The target is a cyclophilin-like domain-containing protein from Bacillota: MPAAEQLVRVTDSQGTTLTLHLNGSPAAKDLCAQLPLDIAVENYSTNEKIFYPPKKLNTADTPMAKPKVGMVAYYAPWDDVVLFYAPLNGGELYELGYVEEDAGQIEKLSGTLHIEQVHP

The starting antibody Fv, with heavy chain (HC) and light chain (LC) each numbered sequentially, is: VH: EVQLEESGPELVKPGASVKISCKASGYTLDDFLTNWLRQKPGQGLEWIGWVWLGISNYNEKFKDKATLTADTSSSIVYMHLSSLTSDDNAVYFCTRATLFQTFDYWGEGTLLTVSS VL: DILMTQTPLSLPVSLGDQASISCRSSQSLVFQNGINPLEWYLQKPGQSPTLLIYKASDRYSGVPDRFSGSGSGTDFTLKISRVEAEDLGVYYCFQNRDGPLTFGAGTKLEVK

Co-folded model of the target and the binder:
């Protein structure tokens, strides 16, 4: 049975866990094709958690969107995946999906992430 | 035309509270963070925090001093400052943040004077 | 907290001189992708600050090309190739790498 949505588990070294619901876009599929990952997360300013997938994501046919709380996005000028826990307006932002957990859980992420696809 | 119009100067007594307003025009508040900064006389700039809709984030230094709210229907952002002392004497600026928390438009500043 | 240290605190110049202002952060600002979230603002007397430079080296719209920013990591510089009267005021560096967002103490550019 084809999957219309992909589930991704993110776990940091402190035990903070997020579930990402990724859409079927080419960019989201490219992210999943690079999993599993062990990769540093960075704070950006006061409103984002970011990490840099090893390979650029293909943004063709991927919807652009305004940021919103809990969105998983790809910011093409930086080649980074963004987990929003507060809004940031910005240029070439491509929606990959959303985080199941709330903003407070996203804000707790730190250090090195283990990122893996969840298979039913 | 993007503009941020702050409320006028405030003269208050120690221990009082004050509410400073920032009216945004030329853009939709929902699309940007509105930040507040403080500048004490003859000193530099300090970041207080930002507000977006019902969500806010604060510099820990100001967490018990400032409360930021937004009224999107009127396009006004408010900063409430409590338990005022002479240490709160300053000009207070509201700003619009763009990509990366870059402050591209600023209010004129609101002078707050707490007199004993 | 990321401490931002500016030098000098006062910079007297003659009009037409080159000016150079230093900003040093207490920890590296650079992201893994090489971008530095370091900005420069000018506050002219009696006015609100205005944005000059973002990402350490990018001029904001309408900013004359006599303003240039450089640096990476912890050490940043703002240069003004030929100071004009309209450039006088206090220059602030600012980091938006991490909260709390912090400014340097300012550098007052003034006529000798």
């Amino acid at each position: 049975m084809p999957a219309a949505e992909q589930l991704v588990r993110v776990t940091d070294s402190q035990g903070t866990t997020l579930t990402l619901h990724l859409n079927g876009s080419p960019a989201a599929k490219d992210l999943c094709a690079q999993l599993p990952l062990d990769i540093a997360v960075e704070n950006y300013s006061t409103n984002e958690k970011i990490f840099y997938p090893p390979k650029k994501l293909n943004t063709a046919d991927t919807p652009m969107a305004k940021p919103k709380v809990g969105m998983v996005a790809y910011y093409a000028p930086w080649d980074d995946v963004v987990l929003f826990y507060a809004p940031l307006n910005g240029g070439e932002l491509y929606e990959l999906g959303y985080v199941e957990e709330d903003a407070g859980q996203i804000e707790k992420l730190s250090g090195t992430l283990h990122i893996e696809q969840v298979h039913p | 035309e993007v503009q941020l119009e702050e409320s006028g100067p405030e003269l208050v007594k120690p221990g009082a509270s004050v509410k400073i307003s920032c009216k945004a025009s030329g853009y939709t508040l929902d699309d940007f963070l509105t930040n507040w900064l403080r500048q004490k006389p003859g000193q530099g700039l300090e970041w207080i925090g930002w507000v977006w809709l019902g969500i806010s984030n604060y510099n820990e230094k100001f967490k018990d001093k400032a409360t930021l709210t937004a009224d999107t229907s009127s396009s006004i952002v408010y900063m409430h400052l409590s338990s005022l002392t002479s240490d709160d004497n300053a000009v207070y600026f509201c700003t619009r943040a763009t990509l990366f928390q870059t402050f591209d438009y600023w209010g004129e500043g609101t002078l707050l004077t707490v007199s004993s | 907290d990321i401490l931002m240290t500016q030098t000098p605190l006062s910079l007297p110049v003659s009009l037409g001189d080159q000016a150079s202002i230093s900003c040093r952060s207490s920890q590296s600002l650079v992201f893994q992708n090489g971008i530095n979230p370091l900005e420069w603002y000018l506050q002219k007397p009696g006015q609100s600050p205005t944005l000059l430079i973002y990402k350490a080296s990018d001029r904001y719209s309408g900013v004359p090309d006599r303003f240039s920013g450089s640096g990476s990591g912890t050490d940043f510089t703002l240069k003004i190739s030929r100071v004009e009267a309209e450039d006088l005021g206090v220059y602030y560096c600012f980091q938006n790498r991490d909260g709390p967002l912090t400014f340097g103490a300012g550098t007052k550019l003034e006529v000798k």

All structures and binding changes here are computed rather than measured, and reflect how a prediction model rates each variant's interface.

## Variant 1: LC 32, 96 and 98

The LC takes Q to H at position 32, N to Q at 96 and D to F at 98. Q32 lies against target E42 and Y52, while N96 and D98 only graze the target around S45.

This mutant is expected to bind less avidly than the parent, here the starting design. It has no reliable docked structure, so we cannot tell which mutation is responsible.

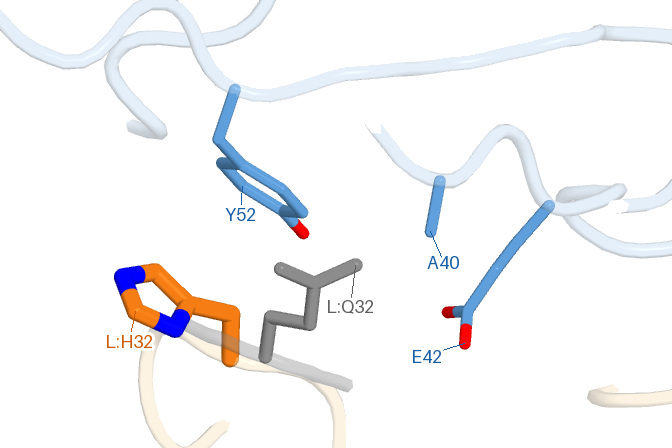
LC Q to H at position 32 near target A40, E42 and Y52, with the old side chain gray, the new one orange and target residues blue. The close-ups each come from a single predicted structure, whose polar contacts are dashed; the text counts only contacts that most of the models share.

## Variant 2: HC 100, LC 33 and 99

Here we have F to I at HC position 100, N to D at LC 33 and G to V at LC 99. HC F100 sits against target Y44, Y75 and W78, with a backbone hydrogen bond to Y44. LC N33 meets target Y52 and W78, and LC G99 pairs backbone to backbone with target S45.

For predicted binding, the combination is very harmful, and the pose becomes uncertain. A branched valine might disturb the backbone pairing, or a charge might be unwelcome beside the target's rings, but the effects cannot be separated.

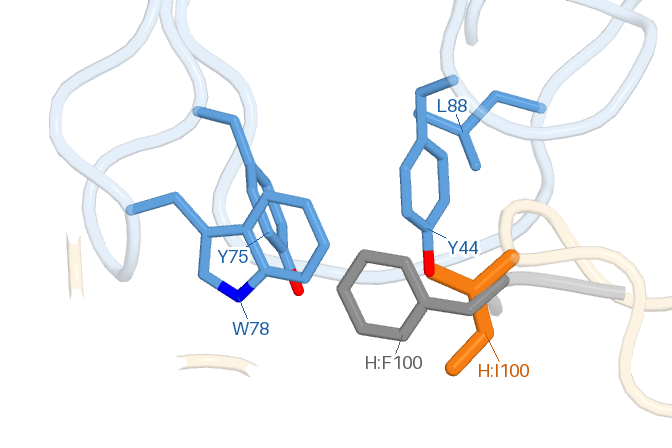
HC F to I at position 100, with target Y44, Y75, W78 and L88.

## Variant 3: HC 99, LC 96 and 98

The mutations are L to K at HC position 99, N to D at LC 96 and D to Q at LC 98. HC L99 rests on target Y75 and G90, and both LC residues brush target S45.

Given these changes, the antibody is predicted to bind better, and this becomes the parent. HC K99 lies along target Y44, Y75 and L88 and forms a salt bridge with E48. LC D96 hydrogen bonds to target S45, while LC Q98 stays peripheral. Lysine offers a greasy stem with a charged tip, and the new polar contacts plausibly outweigh a lost hydrogen bond from HC Q101 to target T46.

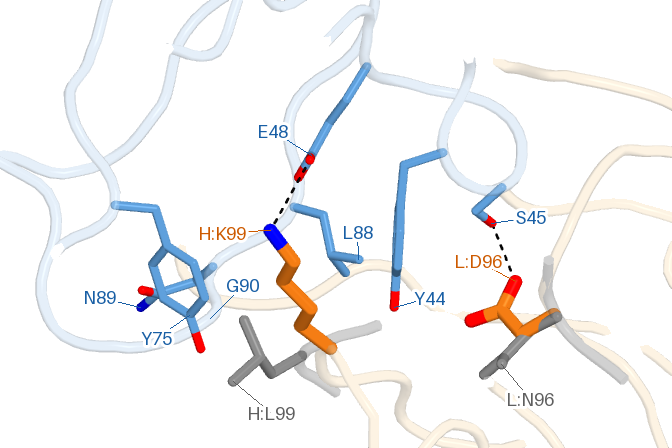
HC L to K at position 99 and LC N to D at 96, with target Y44, S45, E48, Y75 and L88.

## Variant 4: HC 98, LC 35 and 97

This variant has T to L at HC position 98, I to L at LC 35 and R to Y at LC 97. HC T98 skims target L88 and N89, and LC I35 leans on target W78. LC R97 makes a salt bridge with target E42 and hydrogen bonds to the backbone of N43 and S45.

Modelled engagement of the target wanes, leaving no trustworthy pose. I suspect the loss of arginine, since tyrosine cannot supply its charge, though that mutation is not isolated.

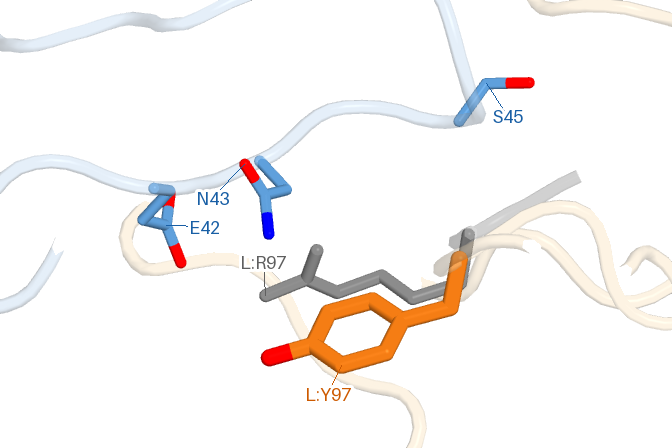
LC R to Y at position 97, with target E42, N43 and S45.

## Variant 5: LC 33

The only mutation is N to V at LC position 33, in CDR-L1, where the asparagine touches target Y52 and W78.

By prediction this variant binds far worse, and it cannot be docked convincingly. Aromatic neighbors evidently do not guarantee that a hydrophobic residue will fit. Asparagine may help shape the loop in a way that neither valine nor the earlier aspartate can.

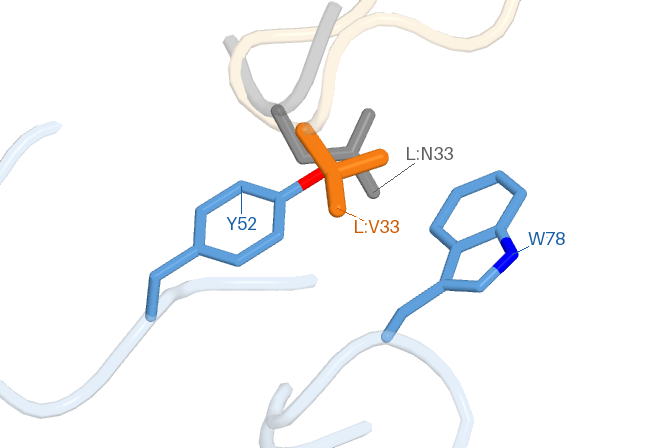
LC N to V at position 33, with target Y52 and W78.

## Variant 6: HC 52

Next is W to Y at HC position 52, in CDR-H2, where the indole lies against target P87.

The mutant is expected to bind much more avidly than the parent, and replaces it. HC Y52 still meets target P87, while LC L101 loses contact with target T46. Aromatic rings stack well on proline and the smaller one may sit more comfortably, but the contacts do not explain so large a gain.

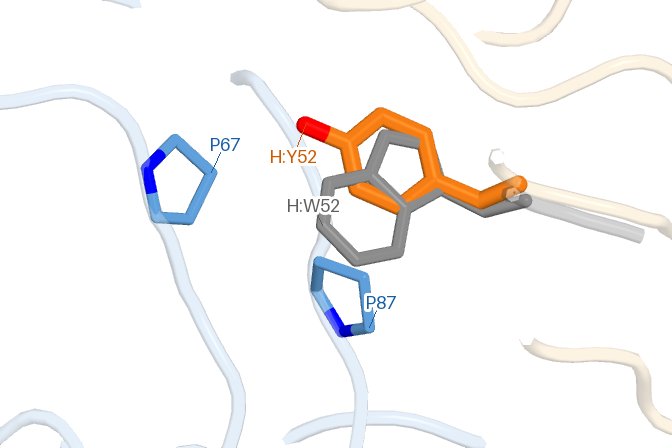
HC W to Y at position 52, with target P67 and P87.

## Variant 7: HC 98 and 100, LC 96

Serine goes in throughout: T to S at HC position 98, F to S at HC 100 and D to S at LC 96. HC T98 is marginal, HC F100 contacts target Y44, Y75 and W78, and LC D96 hydrogen bonds to target S45.

For binding, this set is computed to be very damaging, and no dependable pose emerges. Removing the ring and the carboxylate together may leave too little holding the target's Y44–S45 stretch in this parent.

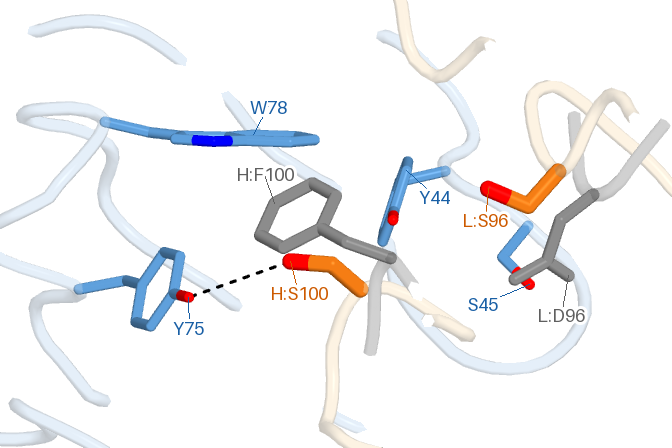
HC F to S at position 100 and LC D to S at 96, with target Y44, S45, Y75 and W78.

## Variant 8: HC 33 and 100, LC 96

We now have L to Q at HC position 33, F to S at HC 100 and D to A at LC 96. HC L33 touches target P87, HC F100 meets the aromatic cluster, and LC D96 bonds to target S45.

With these mutations, the antibody is predicted to bind worse. HC Q33 hydrogen bonds to the backbone of target P87 and contacts L88, and HC W50 and Y52 gain contacts on that loop. However, HC S100 only grazes target Y44, HC K99 leaves it, and LC A96 cannot keep the bond to target S45. The losses there seem to outweigh the gains around P87.

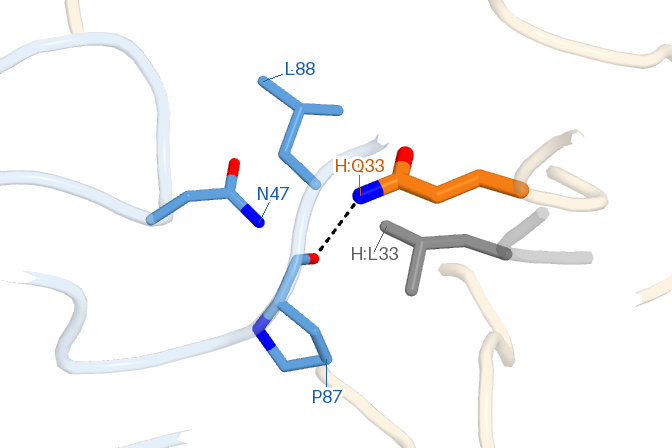
HC L to Q at position 33, with target N47, P87 and L88.

## Variant 9: HC 30 and 99, LC 31

The changes are D to W at HC position 30, K to Q at HC 99 and F to Y at LC 31. HC D30 is just within reach of target K66. HC K99 pairs with target E48 and contacts Y44, Y75 and the L88–G90 segment. LC F31 lies against target E42, Y44, I50 and W78.

Predicted engagement falls sharply. LC Y31 keeps its contacts and adds a hydrogen bond to the backbone of target S45, but HC W30 finds no stable partner and HC Q99 makes only glancing contact. HC F100 also leaves the target's aromatic cluster, so a displaced CDR-H3 may be the problem.

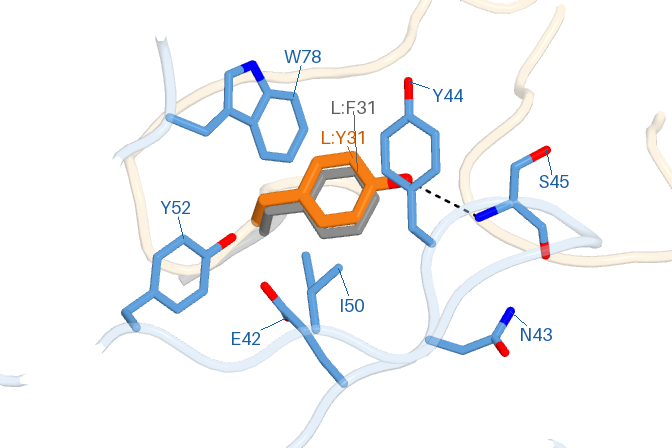
LC F to Y at position 31, with target E42, Y44, S45, I50 and W78.

## Variant 10: HC 33 and 55, LC 31

This one combines L to Q at HC position 33, I to Y at HC 55 and F to L at LC 31. HC L33 contacts target P87, HC I55 hardly reaches target V69 and P87, and LC F31 spans target E42, Y44, I50 and W78.

The variant is predicted to bind better and becomes the parent. HC Q33 again bonds to the backbone of target P87 and touches L88, and HC Y55 settles onto target V69 and P87. HC W50 gains target P87, and HC Q101 gains L88 and a hydrogen bond to N47. Meanwhile LC L31 keeps only target E42 and W78, and HC K99 gives up Y44, Y75 and the E48 salt bridge. I read this as a shift of grip toward the P87 loop, with the credit undivided.

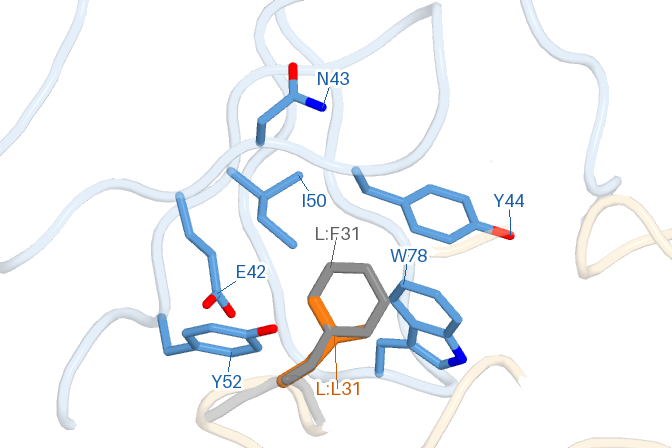
LC F to L at position 31, with target E42, Y44, I50 and W78.

## Variant 11: HC 55, LC 31 and 32

The mutations are Y to M at HC position 55, L to E at LC 31 and Q to I at LC 32. HC Y55 covers target V69 and P87, and LC L31 touches target E42 and W78. LC Q32 contacts target E42 and Y52, with a backbone hydrogen bond to E42.

This mutant is expected to bind far less avidly than the parent, and its placement is unresolved. A glutamate beside target E42 could well be repelled, although the other mutations may contribute.

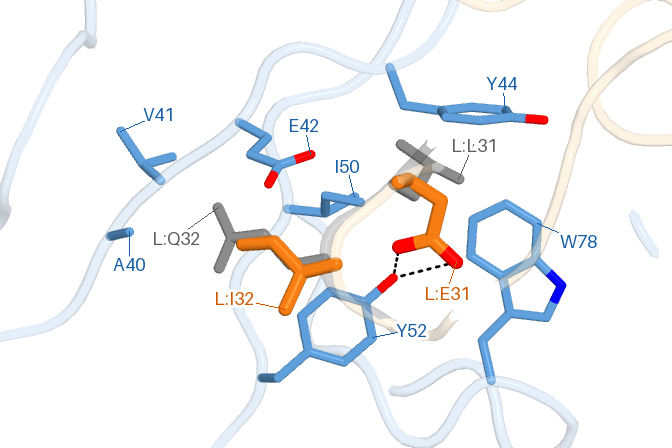
LC L to E at position 31 and Q to I at 32, with target E42, Y44, Y52 and W78.

## Variant 12: LC 98

Q to D at LC position 98 restores the starting residue, at a spot where glutamine only brushes target N43 and S45.

For predicted binding this is inconsequential, and the parent stays. LC D98 gains a hydrogen bond to target N43, but at the rim such a bond probably does little more than replace one to water.

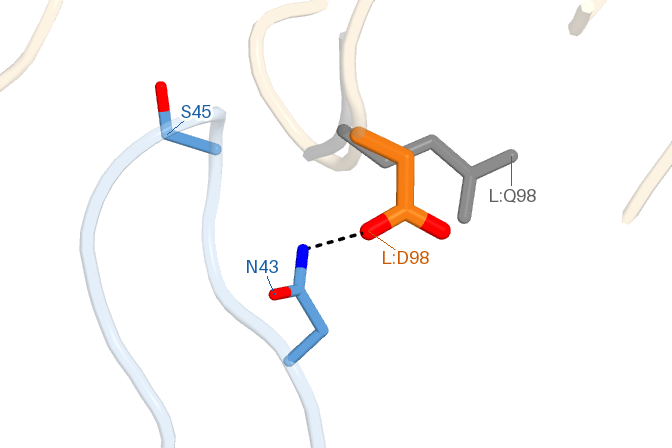
LC Q to D at position 98, with target N43 and S45.

## Variant 13: HC 98

Here the change is T to S at HC position 98, which has no persistent target contact in this parent.

Given serine, the antibody is predicted to bind no differently, so threonine is kept. Serine makes no stable contact either, and the missing methyl group appears to matter little.

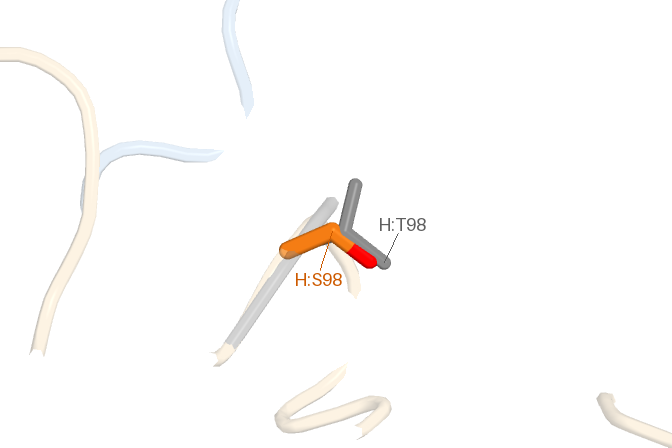
HC T to S at position 98, with no target residue close enough to draw.

## Variant 14: HC 100

F to S at HC position 100 now appears alone. In this parent the phenylalanine touches target W78 and makes a backbone hydrogen bond to Y44.

Modelled engagement persists about unchanged, and the parent is retained. HC S100 loses target W78 but keeps the backbone bond, which needs no ring. The earlier variants with this serine also lacked LC D96 and came from a parent where the ring made broader contact, and either difference could explain their poorer showing.

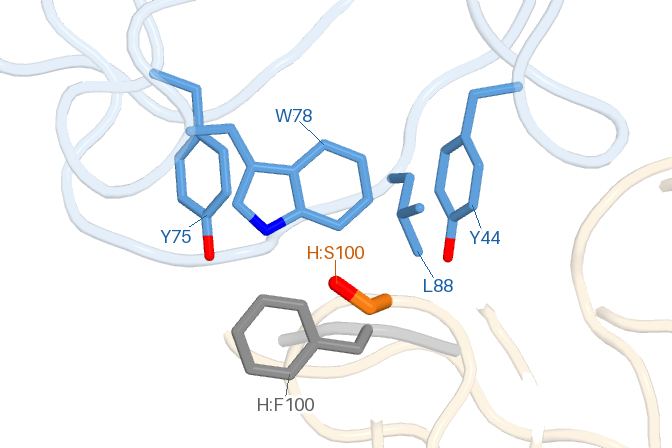
HC F to S at position 100, with target Y44, Y75, W78 and L88.

## Variant 15: LC 31

The mutation is L to M at LC position 31, where leucine contacts target E42 and W78.

The variant is predicted to bind about equally, so leucine remains. LC M31 also reaches target Y44 and I50, while HC D31 loses its backbone hydrogen bond to target N89. These changes may cancel, or the site may simply accept either nonpolar side chain.

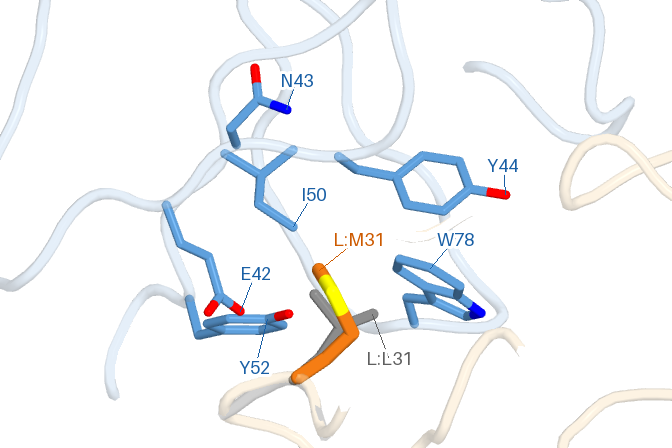
LC L to M at position 31, with target E42, Y44, I50 and W78.

## Variant 16: HC 52, LC 35 and 99

We have Y to N at HC position 52, I to V at LC 35 and G to S at LC 99. HC Y52 rests on target P87, LC I35 touches target W78, and LC G99 pairs with the backbone of target S45.

This mutant is expected to bind less avidly than the parent. HC N52 and LC V35 keep their partners, but LC S99 loses the backbone pairing. HC K99 regains its salt bridge to target E48, yet the links from HC D30 to target K66, HC F100 to Y44 and HC Q101 to N47 all go. Glycine may permit a close approach that serine hinders, though losing the tyrosine ring could also matter.

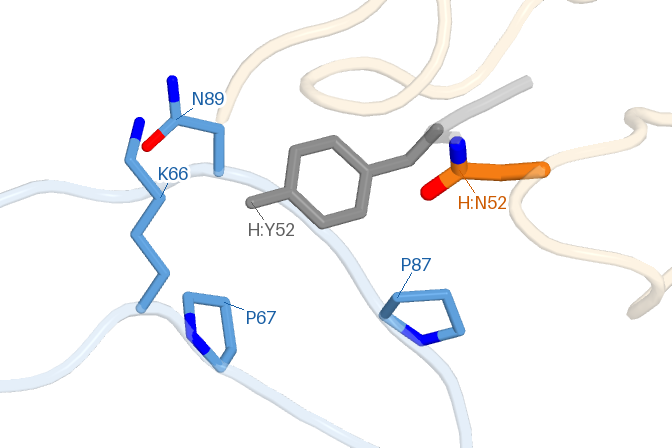
HC Y to N at position 52, with target K66, P67, P87 and N89.

## Variant 17: HC 33

This is Q to F at HC position 33, where glutamine hydrogen bonds to the backbone of target P87 and touches L88.

For predicted binding, the mutation is severely harmful. HC F33 contacts target P87, L88 and N89 but cannot make that hydrogen bond. HC D30 loses target K66, HC K99 loses G90 and HC Q101 loses its bond to N47. Since leucine was workable here earlier, the ring's bulk probably adds to the damage by shifting its neighbors.

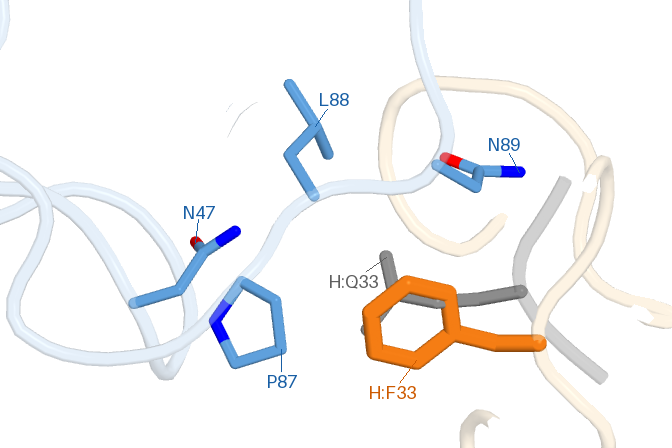
HC Q to F at position 33, with target N47, P87, L88 and N89.

## The resulting design

The best design overall is variant 10, which carries forward the mutations of variants 3 and 6. It has a confidently modelled interface and is predicted to bind far better than the start: VH: EVQLEESGPELVKPGASVKISCKASGYTLDDFQTNWLRQKPGQGLEWIGWVYLGYSNYNEKFKDKATLTADTSSSIVYMHLSSLTSDDNAVYFCTRATKFQTFDYWGEGTLLTVSS VL: DILMTQTPLSLPVSLGDQASISCRSSQSLVLQNGINPLEWYLQKPGQSPTLLIYKASDRYSGVPDRFSGSGSGTDFTLKISRVEAEDLGVYYCFQDRQGPLTFGAGTKLEVK

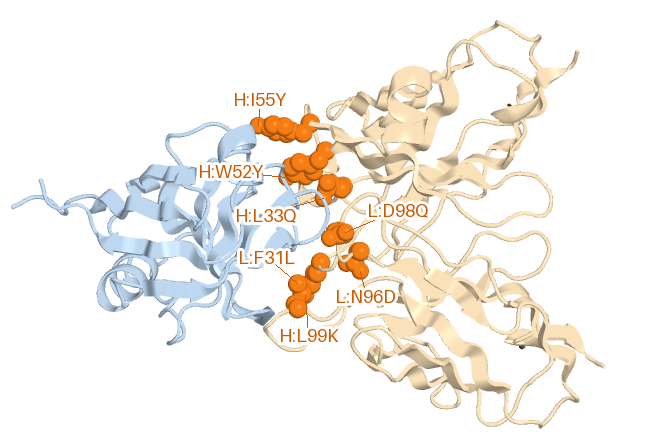
The final complex, with the target pale blue, the binder pale orange and side chains that differ from the start as orange spheres.

## What this target wants

The predictions favor a close grip on the target's P87 loop: tyrosine at HC 52, alongside HC W50 and Y55, with glutamine at HC 33 bonding to the backbone. Only the gain from HC Y52 is isolated. Nearby, HC D30 and D31 offer acidic partners to target K66.

Along the target's E42–T46 stretch, they favor polar and backbone contacts from LC D96, R97 and G99, although the evidence comes from combined mutations. Around target Y52 and W78, they favor keeping LC Q32 and especially N33, with a nonpolar residue such as leucine or methionine at LC 31. HC K99 arrives with a predicted gain, but its salt bridge appears dispensable, as does the ring of HC F100 in the final setting. HC 98 and LC 98 tolerate the modest polar swaps tried singly.

The clearest things to avoid are phenylalanine at HC 33 and valine at LC 33. An acid facing target E42 and any side chain at LC 99 are also suspect.